The target is a DNA-binding protein of the UPF0278 family from Dyadobacter, possibly just one domain of it.

Target sequence: MDQLDSFDRDIHSMTGFIENIENALALLSLDCNADPAVYAELVRNKMDYAGLLEDVKKKREAYIVSRQQNATGKATAATKKEYDRRNKAYLSTRSNYLKPGDN

Starting nanobody, numbered sequentially along the chain: QVQLQESGGGLVQAGGSLRLSCAASRSISGIHSMNWYRQPPGMQRELVATIKAFGLTDYADSVKGRFTISRDRARNTVYLQMNSLKPEDTGVYYCNARRITLKTVRVEEYWGQGTQVTVSS

This is the structural model for those sequences.
Amino acid sequence: MDQLDSFDRDIHSMTGFIENIENALALLSLDCNADPAVYAELVRNKMDYAGLLEDVKKKREAYIVSRQQNATGKATAATKKEYDRRNKAYLSTRSNYLKPGDN
Amino acid sequence: QVQLQESGGGLVQAGGSLRLSCAASRSISGIHSMNWYRQPPGMQRELVATIKAFGLTDYADSVKGRFTISRDRARNTVYLQMNSLKPEDTGVYYCNARRITLKTVRVEEYWGQGTQVTVSS
Repeated sequence: MDQLDSFDRDIHSMTGFIENIENALALLSLDCNADPAVYAELVRNKMDYAGLLEDVKKKREAYIVSRQQNATGKATAATKKEYDRRNKAYLSTRSNYLKPGDN
Repeated sequence: QVQLQESGGGLVQAGGSLRLSCAASRSISGIHSMNWYRQPPGMQRELVATIKAFGLTDYADSVKGRFTISRDRARNTVYLQMNSLKPEDTGVYYCNARRITLKTVRVEEYWGQGTQVTVSS
């Protein structure tokens, strides 16, 4: 699996999940019997997932830069070691993600 | 109906470690969060750790750096690794699953029966 494809799939899934939360918040805003605690929970979750989405986008950009440096032969031992460390950590964390299935 | 079953509790010396497991009876599609709570003797139940979508985690301040929540999707199991245990960590630990169906904004919550953790000084 190409690492860039993995980033793009995760970004797509996270974006969709955030949109689903926004739609749920819109439904709650129109419901005079909505539980304010659930609304607050979804707002907090939207903020948390938006932060995570931004972090993943930054990691994707860092990966592209590192890949370009390796391709031009400018890679250093430190750069390659950091790339390998981040890739291993990302794949481990990704395997623990809760799928946004039928949420 | 989904059942949650905790295991891994017991008696341990201060400074020791335990790993709690919470097995779900079936895959819960769309689980919003899996949580660990604890109830110390004579006190109210308190949230200890949570794991949400995309691997987001959060912890009570009292356990940050010592406890780690994780999930194995293939086994429908959530873990709580508890290191550097202290006597104040003593209590009954409960697993909790919280599903919010976003299309209908329907909330479902499931609880385990609990597992005892006792940390001796």

Every structure and binding outcome here comes from computation, and none was measured.

## Trial 1: K52R

Lys52, in the nanobody's CDR2, formed a salt bridge with the target's Asp48, hydrogen-bonded to Asn45 and lay against Tyr49. With K52R, predicted binding improved over the starting design.

Arg52 kept both polar interactions and traded the Tyr49 contact for packing against Asp48. Its broad, flat guanidinium group probably spanned the neighboring amide and carboxylate better than lysine's single amino group. This variant became the parent, the best design so far and the base for further mutations.

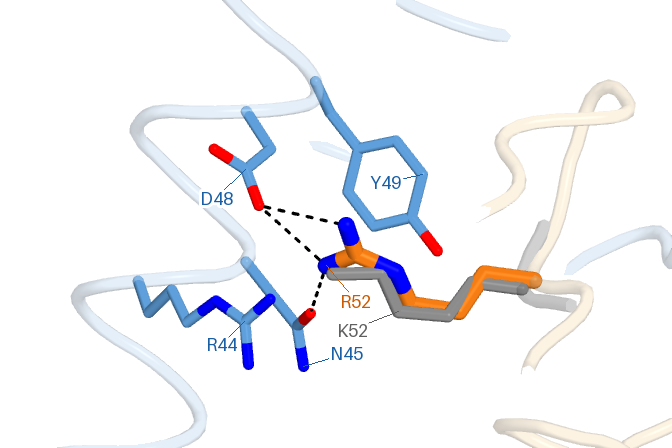
K52R beside the target's Asn45, Asp48 and Tyr49, with the old side chain gray, the new one orange and target residues blue. Throughout, dashed lines are the polar contacts of just the one model drawn; the text follows the consensus of the predictions, so the two can differ.

## Trial 2: G30L/I100P

The binder's Gly30, in CDR1, grazed the target's C-terminal residues Gly101 to Asn103, while Ile100 in CDR3 rested on Glu41 and Leu42. Following G30L/I100P, the complex showed severely impaired predicted binding.

No reliable pose emerged. Proline could have bent CDR3 and removed useful packing, or leucine could have disturbed CDR1, but the pair left the cause unresolved. The parent stayed.

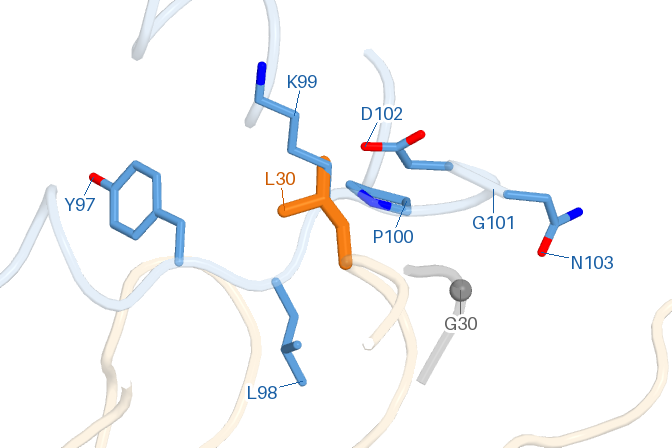
G30L, laid onto the parent's pose, near target residues Tyr97 to Asn103.

## Trial 3: A53D/V105W

Ala53 in CDR2 touched the target's Phe17, Tyr49 and Leu98, with a backbone hydrogen bond to Tyr49. Val105 in CDR3 sat on Ala24, Leu27 and Leu28. Once both were replaced, binding was expected to decrease.

Asp53 held on to Phe17 and Tyr49 and added a hydrogen bond to Asn103. Trp105 lost Ala24, and the binder's Leu102 and Val107 lost their packing too. Either a charge beside aromatic rings or a bulky indole on a helix face could have been costly. Neither mutation was kept.

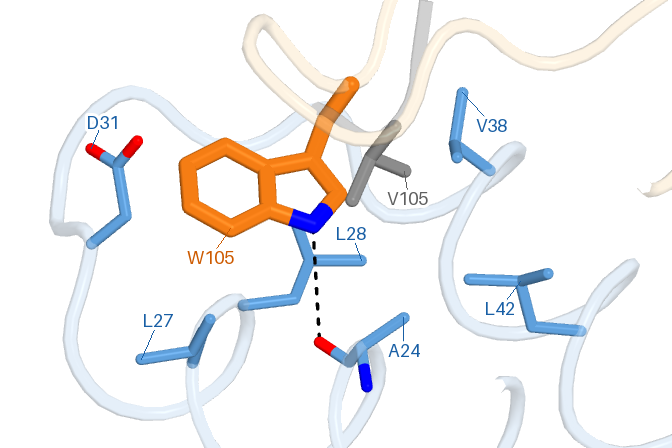
V105W with the target's Ala24, Leu27 and Leu28.

## Trial 4: I31V

Ile31 in CDR1 had no consistent contact with the target. With I31V, predicted binding held steady.

Val31 only brushed the target's Asn103, and the framework residue Arg73 came away from Tyr97. Removing a methyl group presumably cost little because this side chain was not engaged in this parent. Ile31 remained.

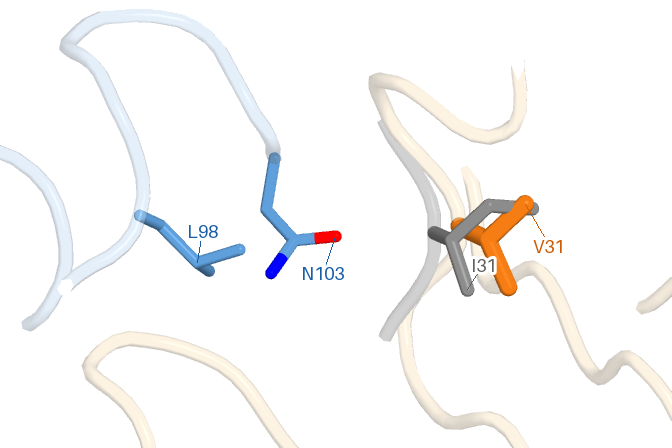
I31V near the target's Leu98 and Asn103.

## Trial 5: A53P

This time the binder's Ala53, which touched Phe17, Tyr49 and Leu98, was changed alone. Following A53P, the complex showed essentially unchanged predicted binding.

Pro53 kept only Phe17 and lacked the backbone hydrogen bond to Tyr49, while the binder's His32 gained a hydrogen bond to Glu41. These changes may have offset each other, and the compact, nonpolar ring seemed tolerable beside Phe17. The parent was retained.

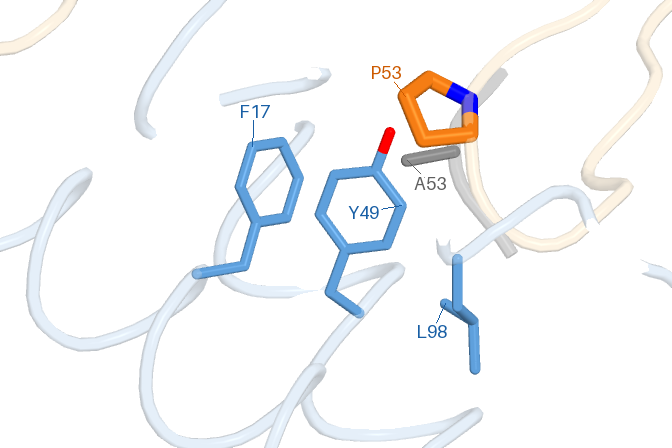
A53P beside the target's Phe17, Tyr49 and Leu98.

## Trial 6: F54I

Phe54 in CDR2 nestled among the target's Met14, Phe17, Tyr49, Leu52, Tyr97 and Pro100. With isoleucine in its place, binding was expected to fall below the parent's.

Ile54 touched Asp48, Tyr49, Leu52 and Tyr97 but missed Met14 and Phe17. The binder's Arg52 also lost its hydrogen bond to Asn45, and Ala53 left Phe17. A shorter, branched side chain apparently could not bridge the helical surfaces as the flat ring had, so Phe54 stayed.

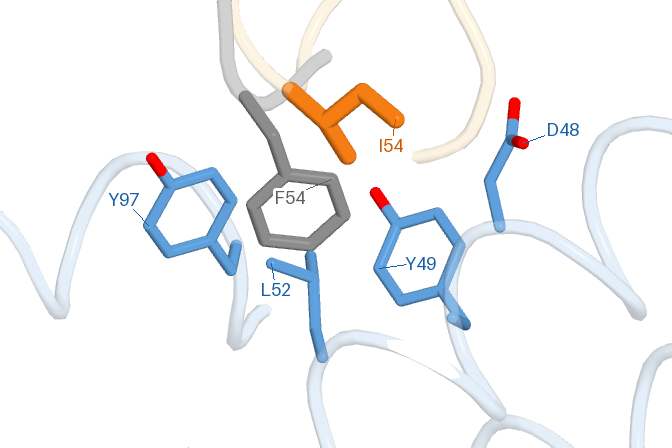
F54I with the target's Asp48, Tyr49, Leu52 and Tyr97, the old binder laid onto the new pose.

## Trial 7: G30S

Gly30 in CDR1 had only glancing contact with the target's last few residues. With G30S, modelled binding stayed about level.

Ser30 found no lasting partner, and the binder's Arg73 lost Tyr97. There seemed to be room for a small polar side chain here, but nothing for it to gain. The mutation was not carried forward.

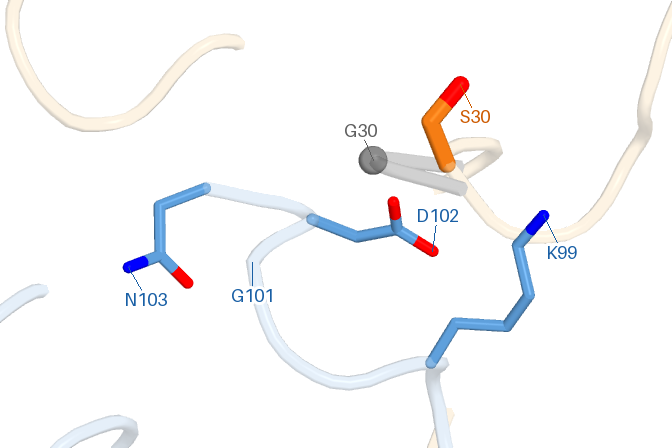
G30S near the target's Lys99, Gly101, Asp102 and Asn103.

## Trial 8: G30L/G55T

Both binder glycines lay at the rim of the interface, Gly30 by the target's C-terminus and Gly55, in CDR2, by Asn96 and Tyr97. Following G30L/G55T, the complex showed weaker predicted binding.

Leu30 made no stable contact, and Thr55 merely skimmed Leu52 and Asn96. Meanwhile, the binder's Arg52 lost its hydrogen bond to Asn45 and its packing on Asp48, and Ala53 lost Phe17. CDR2 seemed to sit less well, though either mutation could have been responsible. Both were dropped.

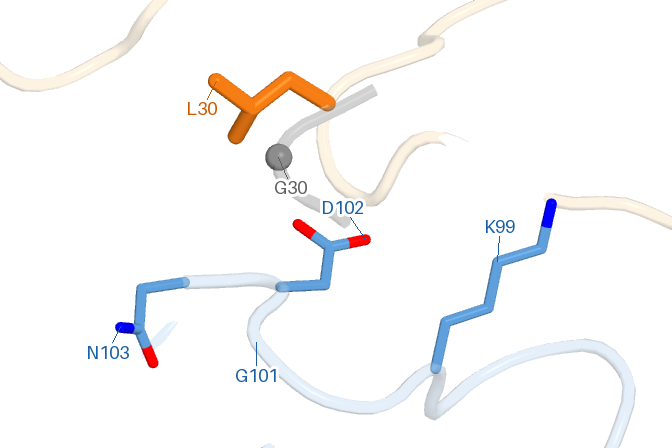
G30L near the target's Lys99 and Gly101 to Asn103.

## Trial 9: L102G

Leu102 in CDR3 lay against Asn20, Ile21 and Ala24 on a target helix. Once it was cut back to glycine, binding was expected to increase.

Gly102 hardly reached Ala24 and Leu27, but the binder's Ile31 gained packing against Leu42. Removing the leucine may have freed CDR3 to relax and let CDR1 settle closer. A side chain that touches the target can still be in the way. This variant, carrying K52R/L102G, became the parent.

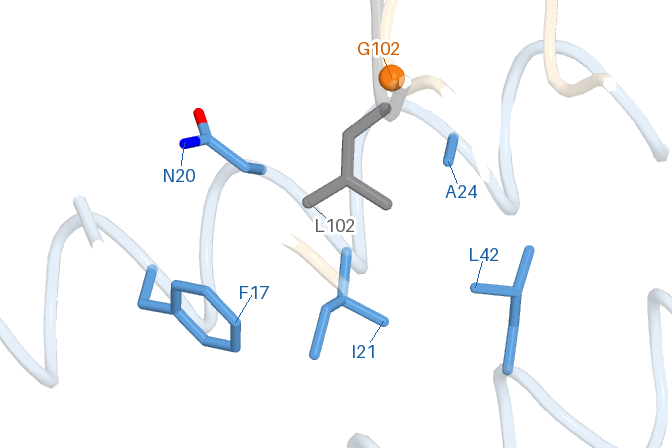
L102G with the target's Asn20, Ile21, Ala24 and Leu42.

## Trial 10: I31V/A53P

In the new parent, the binder's Ile31 packed against Phe17, Ile21 and Leu42. Ala53 touched Phe17 and Tyr49 and kept its backbone hydrogen bond. With I31V/A53P, predicted binding deteriorated sharply.

Val31 had no steady contact, and Pro53 touched both aromatic residues without the hydrogen bond. Each mutation had been neutral alone, but that was before L102G. Ile31 now had hydrophobic packing to lose, which may explain the drop, although this trial did not separate the two changes. The parent stood.

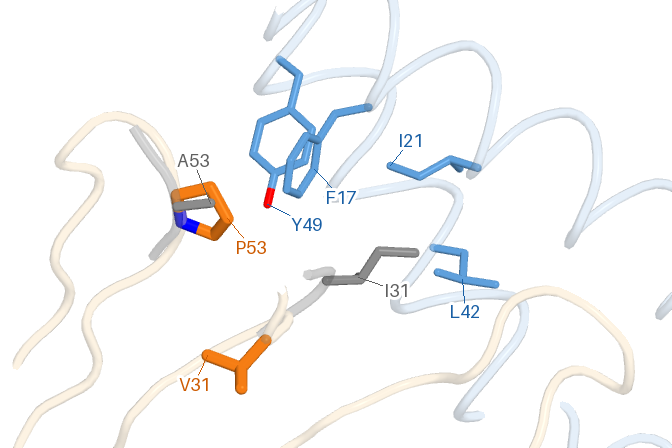
I31V/A53P with the target's Phe17, Ile21, Leu42 and Tyr49.

## Trial 11: G55M

Gly55 in CDR2 made only light contact with the target's Tyr97. Following G55M, the complex showed about the same predicted binding.

Met55 stretched along Asn96, Tyr97 and Lys99, while the binder's Phe54 and Arg73 both lost Tyr97. The flexible side chain appeared to exchange one set of peripheral contacts for another, and it was not kept.

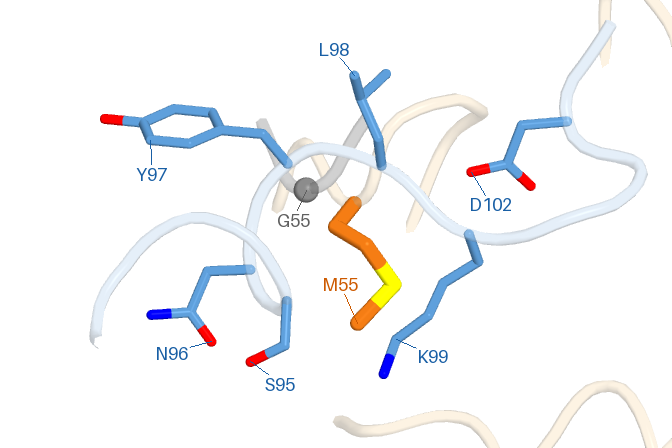
G55M beside the target's Asn96, Tyr97 and Lys99.

## Trial 12: A53N/G55F

These mutations flanked the binder's Phe54, with Ala53 lying against Phe17 and Tyr49, and Gly55 at the edge of Tyr97. With both in place, binding was expected to drop far below the parent's.

The variant had no dependable pose. A polar amide might have suited the aromatic patch poorly, or a rigid ring at position 55 might have crowded the loop where flexible methionine had fitted. Neither was tested alone, and both were discarded.

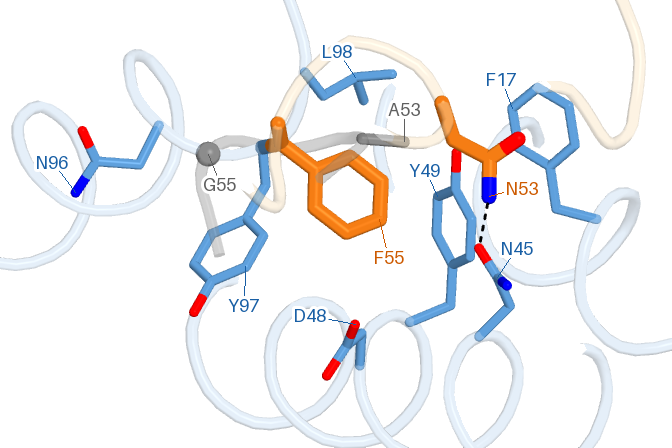
A53N/G55F with the target's Phe17, Tyr49 and Tyr97.

## Trial 13: S27A

Ser27 in CDR1 hydrogen-bonded to the target's Lys99. With S27A, predicted binding held roughly steady.

Ala27 made no regular contact, and the binder's Phe54 and Arg73 slipped off Tyr97. The lost hydrogen bond was probably worth little, as is common at an interface's edge, where water competes for the same groups. The parent was unchanged.

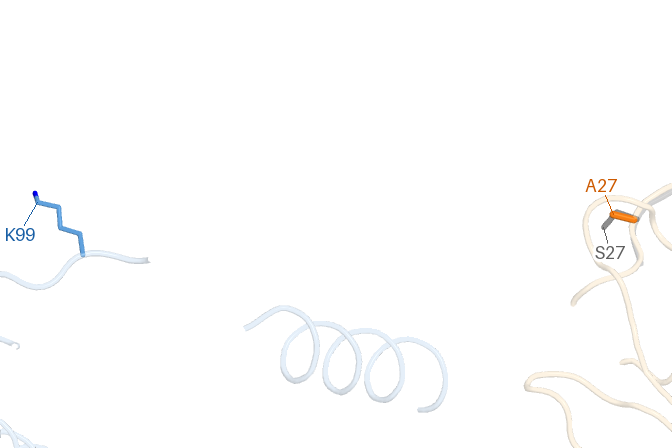
S27A beside the target's Lys99.

## Trial 14: V105W

Val105 in CDR3, seated on the target's Ala24, Leu27 and Leu28, was now mutated on its own. Following V105W, the complex showed poorer predicted binding.

The pose shifted. Trp105 moved along the helix to Asn20, Asn23 and Ala24, hydrogen-bonding to Asn20. The binder's His32 picked up Phe17, Ile21 and Tyr49, but Ile31 lost Ile21 and Leu42. Tryptophan was probably too large to fit valine's site without disturbing nearby contacts, which would also agree with trial 3. Val105 stayed.

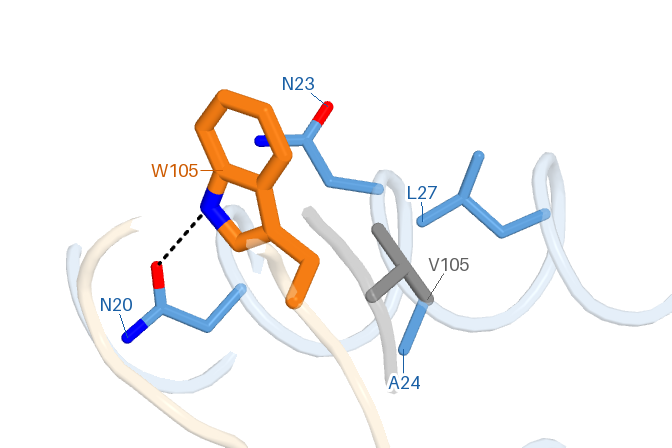
V105W with the target's Asn20, Asn23, Ala24 and Leu27, the old binder laid onto the new pose.

## Trial 15: F54L

In this parent, the binder's Phe54 touched Ser13, Met14, Phe17, Tyr49, Leu52, Tyr97 and Leu98. Once leucine replaced it, binding was expected to decrease steeply.

No convincing pose was found, so there were no new contacts to read. Leucine is hydrophobic too, which suggested that the site depended on the ring's size and flat shape. The parent was kept.

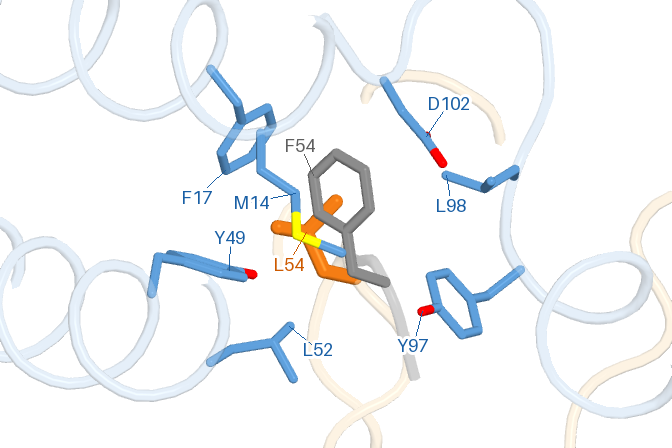
F54L, laid onto the parent's pose, among the target's Met14, Phe17, Tyr49 and Leu52.

## Trial 16: F54I

Isoleucine was tried again in place of the binder's Phe54, with its broad contacts around Phe17 and Tyr49, now alongside Gly102. With F54I, predicted binding fell far short of the parent's.

Ile54 reached only Tyr49. The binder's Arg52 lost its hydrogen bond to Asn45, and Ala53 lost its packing and backbone bond with Tyr49. The aromatic ring seemed to hold its CDR2 neighbors in place as well as making contacts of its own. It was retained.

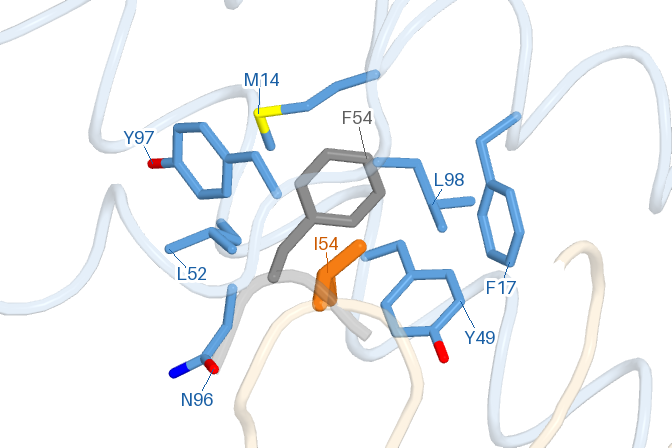
F54I with the target's Met14, Phe17, Tyr49 and Leu52.

## Trial 17: A53P/V107A

The binder's Ala53 lay against Phe17 and Tyr49, and Val107 in CDR3 rested on the target's Val38. Following A53P/V107A, the complex showed improved predicted binding.

Pro53 packed on Phe17 and this time kept the backbone hydrogen bond to Tyr49, while Ala107 scarcely touched Val38. The binder's Phe54 lost Leu52, and Leu56 lost Asp48, so the contacts did not explain the gain. Proline may have steadied CDR2, or alanine may have eased the fit of CDR3. A53P had been neutral in an earlier parent and V107A was never tried alone, so neither earned the credit. Both were kept.

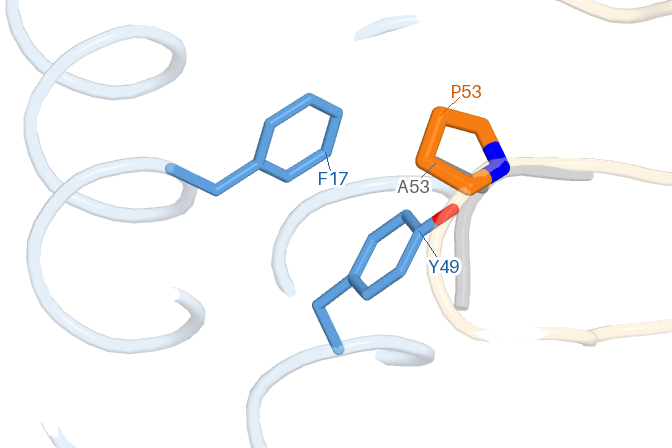
A53P beside the target's Phe17 and Tyr49.

## What the target wants

The best design carried K52R/A53P/L102G/V107A. It had a confidently modelled interface and far better predicted binding than the starting nanobody.

Final sequence: QVQLQESGGGLVQAGGSLRLSCAASRSISGIHSMNWYRQPPGMQRELVATIRPFGLTDYADSVKGRFTISRDRARNTVYLQMNSLKPEDTGVYYCNARRITGKTVRAEEYWGQGTQVTVSS

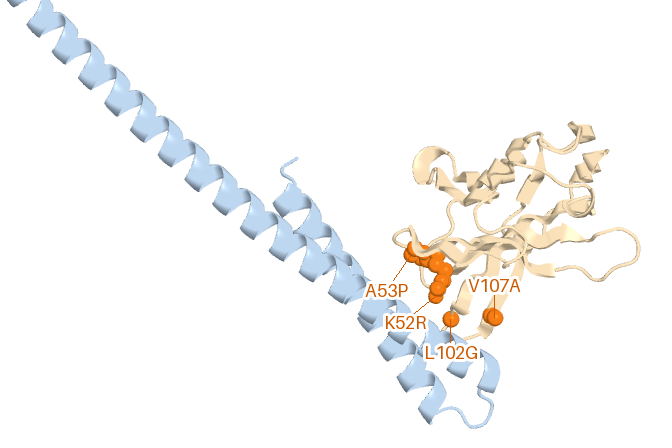
The final complex, with the target pale blue, the binder pale orange and the side chains that differ from the start as orange spheres.

The predictions favored a binder that covered the target's hydrophobic helical surface and paired charges with the acidic residues beside it. In CDR2, that meant an aromatic Phe54 against Ser13, Met14, Phe17 and Tyr49, and Arg52 reaching Asn45 and Asp48. A compact alanine or proline at position 53 fitted against Phe17, and Leu56 covered Tyr49 and Leu52.

In CDR1, Ile31 met Phe17, Ile21 and Leu42. In CDR3, Arg98 formed a salt bridge with Glu41, Ile100 covered Val38, Glu41 and Leu42, and the small Val105 sat on Ala24, Leu27 and Leu28. The roles of Leu56, Arg98 and Ile100 rested on modelled contacts, since none was mutated alone. Glycine was favored over leucine at binder position 102, and alanine was acceptable at 107.

The predictions argued against leucine or isoleucine at binder position 54 and tryptophan at 105. Paired mutations also cast doubt on polar residues at 53, leucine at 30, proline at 100 and shortening Ile31 once it was engaged. Adding or removing contacts with the target's C-terminal stretch made little predicted difference, so the fit against the helices appeared to matter most.